# Nanobody design against a Mytilus UspA domain-containing protein

Target sequence: MAGTGKLVLISVDGSKHADYALEFYAKQIKAPGDKLTLLHIPQLYSMKDASPGIMQDLMQKMKAGADEMKARYVAKMAELGLQGDVQIGFGDPGEQICAFAAKTHAAIIIMGTRGLGAIRRTIMGSVSDYVLHHSHVPVLICHN

Starting nanobody, numbered sequentially rather than by an antibody scheme: EVQLVESGGGLVQAGGSLRLSCVASGIISSLGGTAWYRQPPGNERDWVATILAGIIFYADSVKGRFTVSRDNAKNTLYLQMNSLEPEDTATYYCWDQRSEIWGQGTLVTVSS

Folding the sequences together gives this model.
Amino acid sequence: MAGTGKLVLISVDGSKHADYALEFYAKQIKAPGDKLTLLHIPQLYSMKDASPGIMQDLMQKMKAGADEMKARYVAKMAELGLQGDVQIGFGDPGEQICAFAAKTHAAIIIMGTRGLGAIRRTIMGSVSDYVLHHSHVPVLICHN
Amino acid sequence: EVQLVESGGGLVQAGGSLRLSCVASGIISSLGGTAWYRQPPGNERDWVATILAGIIFYADSVKGRFTVSRDNAKNTLYLQMNSLEPEDTATYYCWDQRSEIWGQGTLVTVSS
């Protein structure tokens, strides 16, 4: 078992593109000593003008979705023979990914080209485009 | 089969520079990636730097002082080490991600 390794941050959202990025890491990038963190940032609903009851329901749905995503990627890592941590972040996805990478001193950010809600006409989703242009650490965009 | 041979280690004073080489025999894919690790005396191997698909990234402890480069025609990976410190004393290894093969290492000693 190697000592200190590189910290690898992978952005995940349940999309096929995120899954491809994780699989690519497992097969082509993983190295001795790596510290792997998967970061999921749930999609925020607009809570402007929401009643207290609607706001509570939306928060419960967001928490349940985050829990489900965490469980999904814990299982996926086990299937791929990976050890790592799944973290849930809150806020604007692009900003939070860049902030998390800087705070944790990630050596690299890995992500897919698009997420769950990607528009077919775009080659790259808005989150990955933001991260590529604003990150202070290397970014690997995996295109399938 | 891939074999990796590191060279270029030696004794150097603090503040000095060394360039290490890792020569590969066999086929090395640019996508497979190659990394430098180092093992200080009495310690575990620590990651130093990686080159993968043209992306180069470094451990914080060496960033700005070490530079990785690659010569595909010679199947050689280089590690240029500048502003060396006593804490950089270690046996340096290259590692090929595709084959998961280590080299035998080259010793770098940085004196005060």
């Amino acid at each position: 078992m190697a000592g200190t390794g590189k910290l690898v941050l992978i952005s995940v959202d349940g999309s096929k593109h995120a899954d491809y990025a994780l699989e690519f890491y497992a097969k082509q990038i993983k190295a001795p000593g790596d510290k792997l963190t998967l970061l999921h940032i749930p999609q925020l609903y607009s809570m402007k003008d929401a009643s207290p009851g609607i706001m509570q329901d939306l928060m419960q749905k967001m928490k349940a979705g985050a829990d489900e995503m965490k469980a999904r990627y814990v299982a996926k890592m086990a299937e791929l023979g990976l050890q790592g941590d799944v973290q849930i972040g809150f806020g604007d996805p692009g900003e939070q990914i860049c902030a998390f990478a800087a705070k944790t001193h990630a050596a690299i950010i890995i992500m897919g080209t698009r997420g769950l809600g990607a528009i077919r006409r775009t080659i790259m989703g808005s989150v990955s485009d933001y991260v590529l242009h604003h990150s202070h650490v290397p970014v690997l965009i995996c295109h399938n | 089969e891939v074999q990796l041979v590191e060279s270029g280690g030696g004794l150097v004073q603090a503040g000095g520079s060394l360039r290490l080489s890792c020569v590969a025999s066999g086929i090395i894919s640019s996508l497979g990636g190659t990394a430098w690790y180092r093992q200080p005396p009495g310690n575990e191997r620590d990651w130093v730097a990686t080159i993968l698909a043209g992306i180069i990234f470094y451990a914080d402890s060496v960033k700005g002082r070490f530079t990785v480069s690659r010569d595909n025609a010679k199947n050689t990976l280089y590690l240029q080490m500048n502003s060396l410190e006593p804490e950089d004393t270690a046996t340096y290894y290259c590692w090929d991600q595709r084959s998961e093969i280590w080299g035998q290492g080259t010793l770098v000693t940085v004196s005060s």

Every structure and binding outcome here comes from computation, not measurement.

1. Note on Leu31→His + Leu52→Pro + Trp95→Met: predicted binding goes down sharply from the starting design, which remains the reference, or best design so far. Binder Trp95 rests against target Ala31 and Pro32, Leu52 meets target Ile29, and Leu31 grazes target Gln28. The variant has no reliable placement. Lost nonpolar packing or a proline-distorted CDR2 could be responsible, but the swaps cannot be separated.

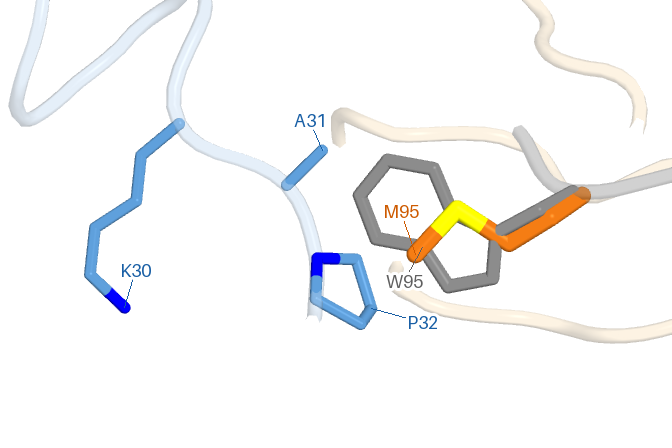
Trp95→Met overlaid on the reference pose near target Lys30, Ala31 and Pro32, with the old side chain gray, the new one orange and target residues blue. The close-ups each come from a single predicted structure, whose polar contacts are dashed; some don't hold up in repeat predictions, and the text doesn't count them.

2. With Gly32→His + Ile56→Leu + Gln97→Ala, predicted affinity falls steeply. In the reference, Gly32 brushes target Gln28, Gln97 lightly touches target Gln28, Ile29 and Lys30, and Ile56 has no consistent partner. These faint contacts do not explain why the variant lacks a convincing pose.

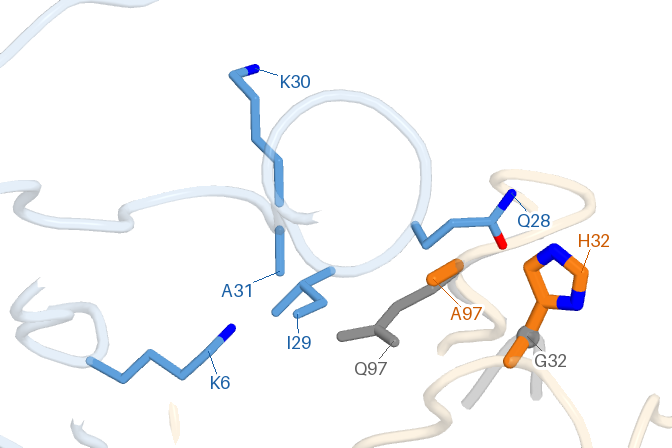
Gln97→Ala and Gly32→His overlaid on the reference pose near target Gln28, Ile29 and Lys30.

3. Modelled binding strength for the Gly32→His variant seems higher than for the reference, and the swap is kept. Histidine gives this CDR1 position a ring that lies against target Gln28, which glycine only skims. Next door, binder Gly33 gains a backbone-to-backbone hydrogen bond with the same glutamine. The loss in step 2 therefore probably involves one or both of its other swaps.

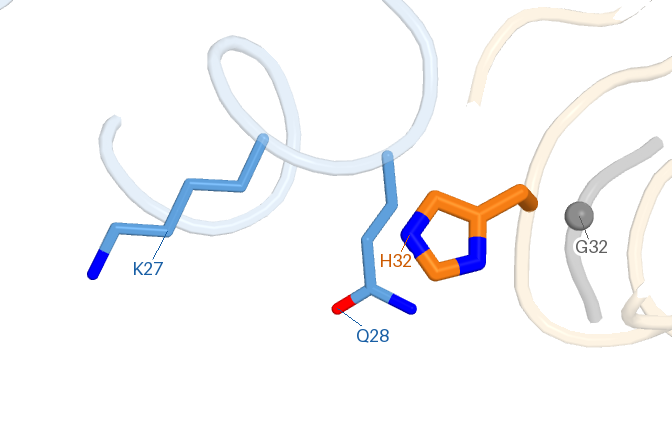
Gly32→His beside target Lys27 and Gln28.

4. Gly33→Ala + Ile55→Leu, compared with the reference, is predicted to enhance affinity, and both swaps carry forward. Ala33 keeps the backbone bond to target Gln28 and adds packing against target Ile29. In CDR2, Ile55 only grazes target Pro138 and Leu140, whereas Leu55 settles against Leu140. Either swap could help by covering more nonpolar surface.

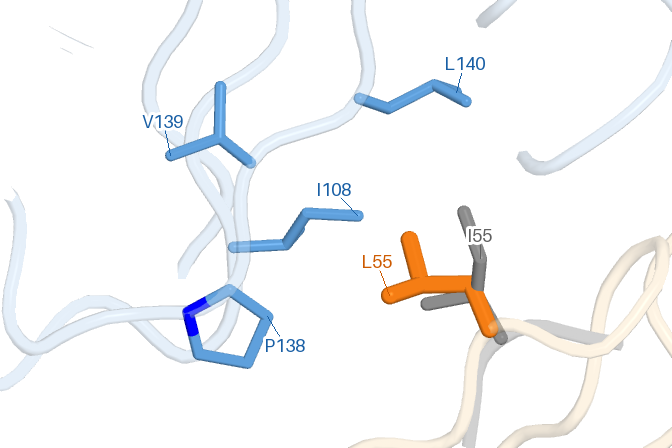
Ile55→Leu beside target Ile108, Pro138 and Leu140.

5. Note on Thr50→Leu + Phe57→Tyr: predicted binding goes far down, and the reference stands. Binder Phe57 lies across target Lys6, Ala107, Ile108 and Pro138, while Thr50 just reaches Lys6. The variant cannot be placed with confidence. Tyrosine's hydroxyl may sit poorly on this largely nonpolar patch, or leucine may disturb the base of CDR2.

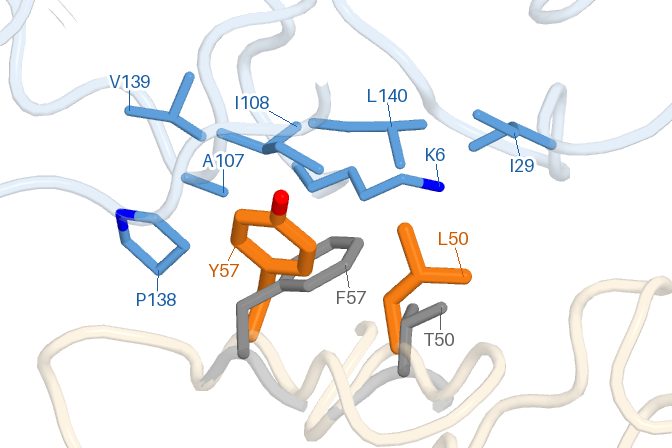
Phe57→Tyr and Thr50→Leu overlaid on the reference pose near target Lys6, Ala107, Ile108 and Pro138.

6. The binder is modified through His32→Gly + Ala33→Gly + Ile56→Thr, and its computed affinity falls. The glycines give up the packing against target Gln28 and Ile29. Binder residue 33 retains its backbone bond to Gln28, but binder Leu31 loses its own. Position 56 brushes target Pro138 with either side chain, so the stripped, presumably more flexible CDR1 is the likelier cause. The swaps are dropped.

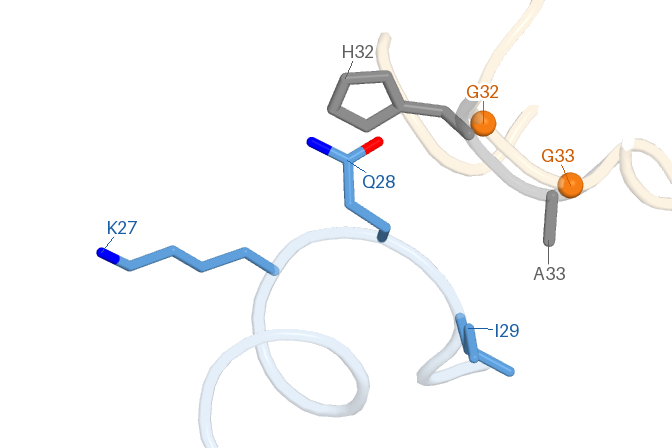
Ala33→Gly and His32→Gly beside target Lys27, Gln28 and Ile29.

7. Predicted binding for the Leu55→Ile + Ile56→Glu variant is far weaker than for the reference. No dependable pose emerges. The first swap removes the leucine resting on target Leu140, and the second puts a charge near target Pro138. Earlier references hold a pose with Ile55, which casts suspicion on the glutamate or the combination.

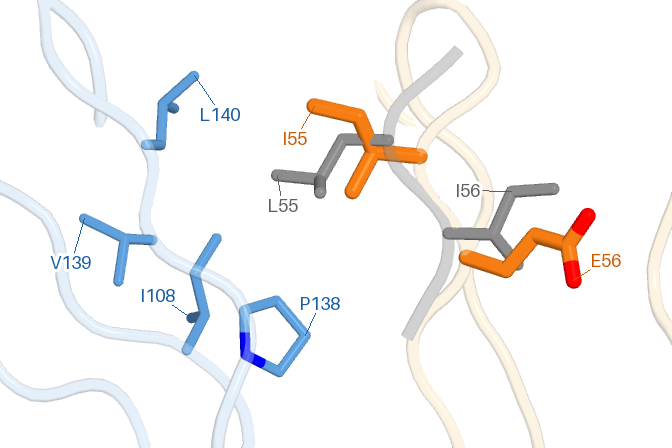
Leu55→Ile and Ile56→Glu beside target Ile108, Pro138 and Leu140.

8. Leu55→Trp, compared with the reference, is predicted to reduce affinity greatly. Leucine fits against target Leu140, while the tryptophan variant finds no clear binding position. Both side chains are hydrophobic, so the size and shape of the indole ring are the probable obstacle. Leu55 stays.

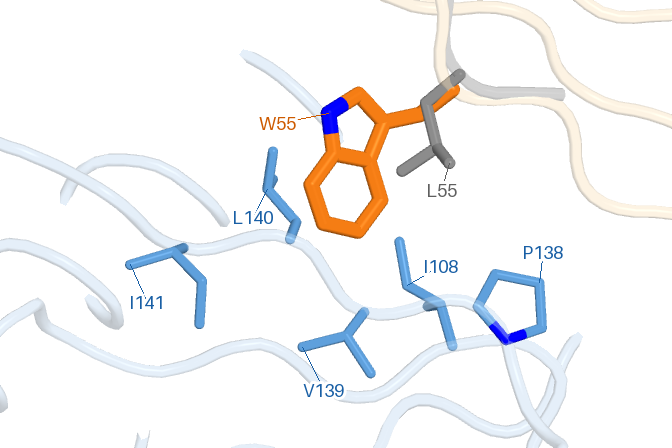
Leu55→Trp overlaid on the reference pose near target Ile108, Pro138 and Leu140.

9. Note on Thr34→Gln + Leu52→Val + Ile56→Thr: predicted binding goes up, and all three swaps enter the reference. Position 34 has no consistent target contact before or after, and position 56 still grazes target Pro138. Val52 actually touches target Ile29 less than leucine does. The contacts do not explain this gain.

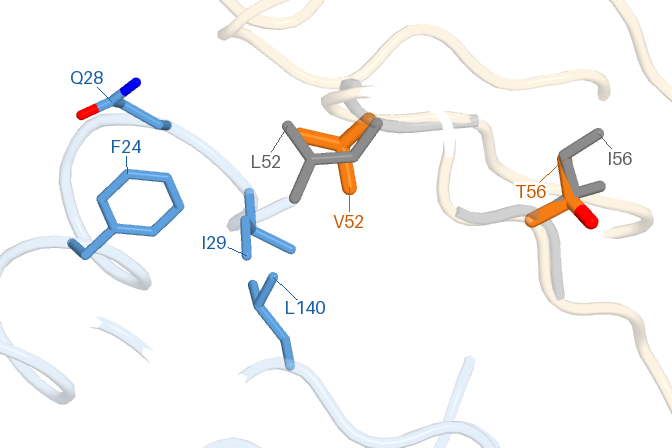
Leu52→Val and Ile56→Thr with target Phe24, Ile29 and Leu140.

10. With Leu31→Gln + His32→Gln + Gln97→Glu, expected affinity falls sharply. In the reference, CDR3 Gln97 now hydrogen-bonds to the backbone of target Lys27 and lies against target Gln28 and Ile29. Binder His32 and the Leu31 backbone also engage Gln28. The variant has no trustworthy pose and is set aside. Glutamate lacks glutamine's hydrogen-bond donor, which may matter, as may losing the histidine ring.

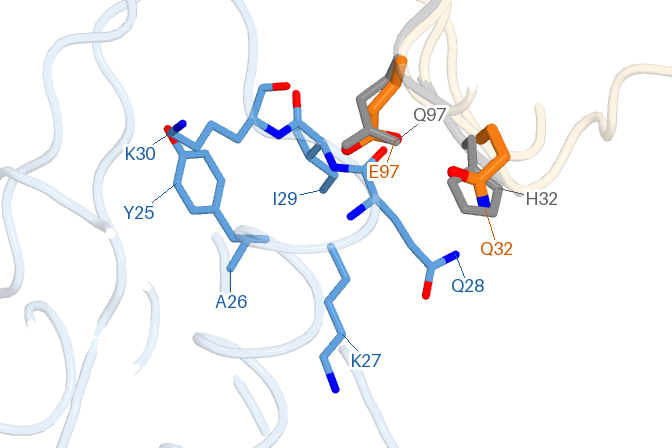
Gln97→Glu and His32→Gln overlaid on the reference pose near target Lys27, Gln28 and Ile29.

11. Modelled binding strength for the Thr50→Ala variant is far lower than for the reference. Thr50 makes only glancing contact with target Lys6, too little to explain why the variant cannot be reliably placed. Threonine may instead support the nanobody's own binding surface, which could also bear on step 5.

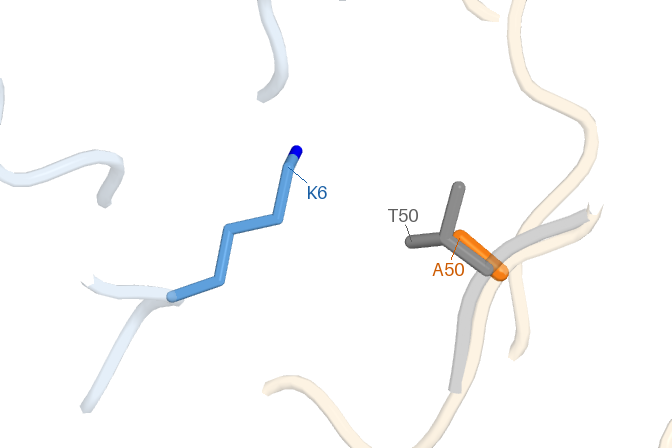
Thr50→Ala overlaid on the reference pose near target Lys6.

12. Val52→Ile + Phe57→Val + Trp95→Phe is predicted to enhance affinity over the reference, and the variant takes its place. Ile52 presses against target Phe24 and Ile29, where valine only skims Ile29. Val57 gives up target Lys6 but keeps Ala107, Ile108 and Pro138, and Phe95 covers target Ala31 and Pro32 as tryptophan does. Fuller hydrophobic packing at 52 is a plausible contributor, though no swap is tested alone.

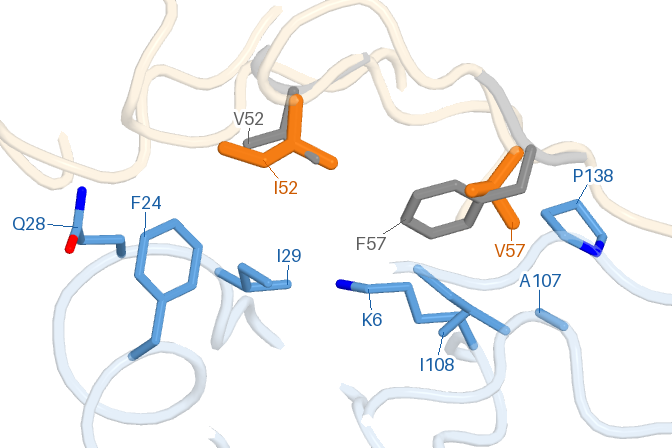
Phe57→Val and Val52→Ile with target Phe24, Ile29, Ala107, Ile108 and Pro138.

13. Note on Leu31→Phe: predicted binding stays about level, so the reference keeps leucine. Both residues hydrogen-bond to target Gln28 through their backbone, which probably explains why this change of side chain matters little.

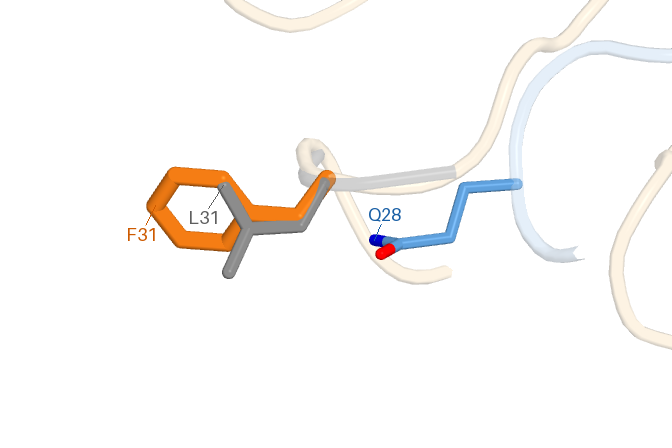
Leu31→Phe beside target Gln28.

14. The binder is modified through Ile52→Trp, and its computed affinity falls a long way. Tryptophan keeps target Phe24 and Ile29 and even reaches Leu140. Elsewhere, however, binder Leu31 loses its bond to target Gln28, Ala33 comes off target Ile29, and Leu55 comes off target Ile108. The large ring appears to gain its contact by displacing its neighbours, and Ile52 stays.

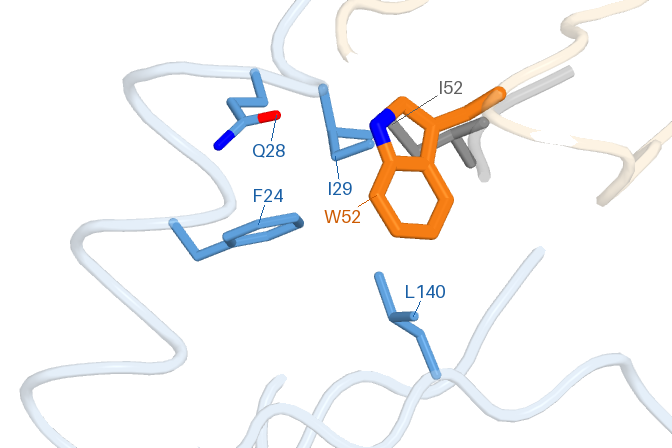
Ile52→Trp beside target Phe24, Gln28, Ile29 and Leu140.

15. Expected binding strength for the Thr50→Asn + Val57→Ala + Phe95→Ile variant is much lower than for the reference. Its pose is uncertain. Alanine offers less surface than valine to target Ala107, Ile108 and Pro138, and isoleucine has no flat ring for target Ala31 and Pro32. Given step 11, replacing Thr50 might also be enough.

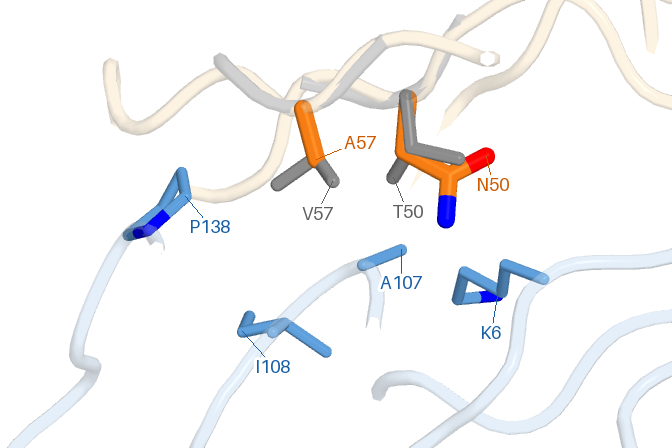
Val57→Ala and Thr50→Asn overlaid on the reference pose near target Lys6, Ala107, Ile108 and Pro138.

16. Ile52→His + Leu55→Ala, compared with the reference, is predicted to reduce affinity severely. Ile52 covers target Phe24 and Ile29, and Leu55 spans target Ile108, Pro138 and Leu140. Making one more polar and shortening the other probably undermines this hydrophobic cluster, and the variant has no well-defined pose.

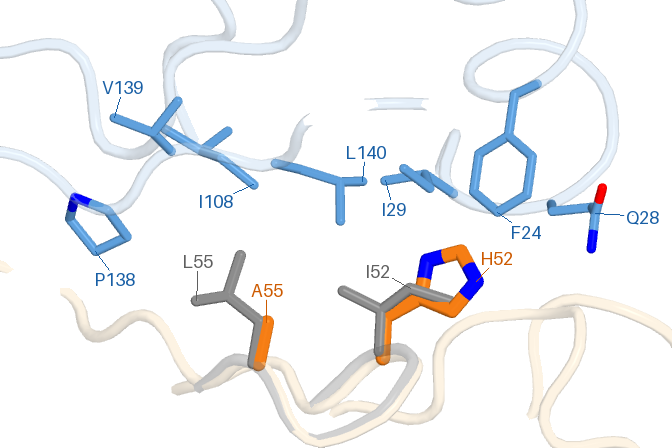
Ile52→His and Leu55→Ala overlaid on the reference pose near target Phe24, Ile29, Pro138 and Leu140.

17. Note on Ile52→Pro + Leu55→Val + Phe95→Met: predicted binding goes down steeply, leaving the reference unchanged. The swaps alter the same hydrophobic cluster and remove the ring against target Ala31 and Pro32, and no credible placement results. Step 1 also combines Pro52 with Met95, so their effects remain entangled.

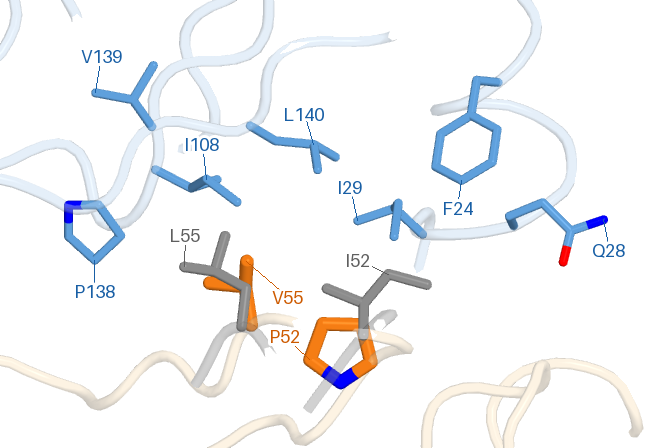
Leu55→Val and Ile52→Pro with target Phe24, Ile29, Ile108, Pro138 and Leu140.

The best design overall is the reference from step 12, which has a confidently modelled interface and is predicted to bind far better than the start. Relative to the starting nanobody, it carries Gly32→His + Gly33→Ala + Thr34→Gln + Leu52→Ile + Ile55→Leu + Ile56→Thr + Phe57→Val + Trp95→Phe.

Final sequence: EVQLVESGGGLVQAGGSLRLSCVASGIISSLHAQAWYRQPPGNERDWVATIIAGLTVYADSVKGRFTVSRDNAKNTLYLQMNSLEPEDTATYYCFDQRSEIWGQGTLVTVSS

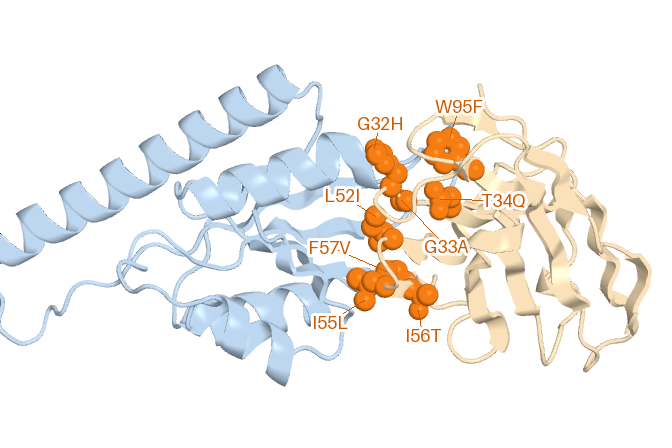
The whole final complex, with the target pale blue, the binder pale orange and side chains that differ from the start as orange spheres.

The predictions favor medium-sized aliphatic side chains in CDR2 over the target's nonpolar patch: Ile52 on target Phe24 and Ile29, Leu55 on target Ile108, Pro138 and Leu140, and Val57 on target Ala107, Ile108 and Pro138. Along the helical target stretch from Lys27 to Ile29, they favor histidine at binder position 32, alanine at 33 and a hydrogen-bonding glutamine at 97, with backbone bonds from 31 and 33. Every reference has an aromatic ring at 95, which in the final model joins binder Tyr37 and Trp102 around target Pro32. Framework Glu44, Asp46 and Trp47 hold the target's N-terminal loop, although no swap tests them.

The predictions argue against tryptophan at 52 or 55, a return to glycines at 32 and 33, and replacing Thr50, however slight its contact looks. Proline or histidine at 52, glutamate at 56, a non-aromatic residue at 95 and loss of Gln97 also look unfavorable, but that evidence comes only from combined swaps.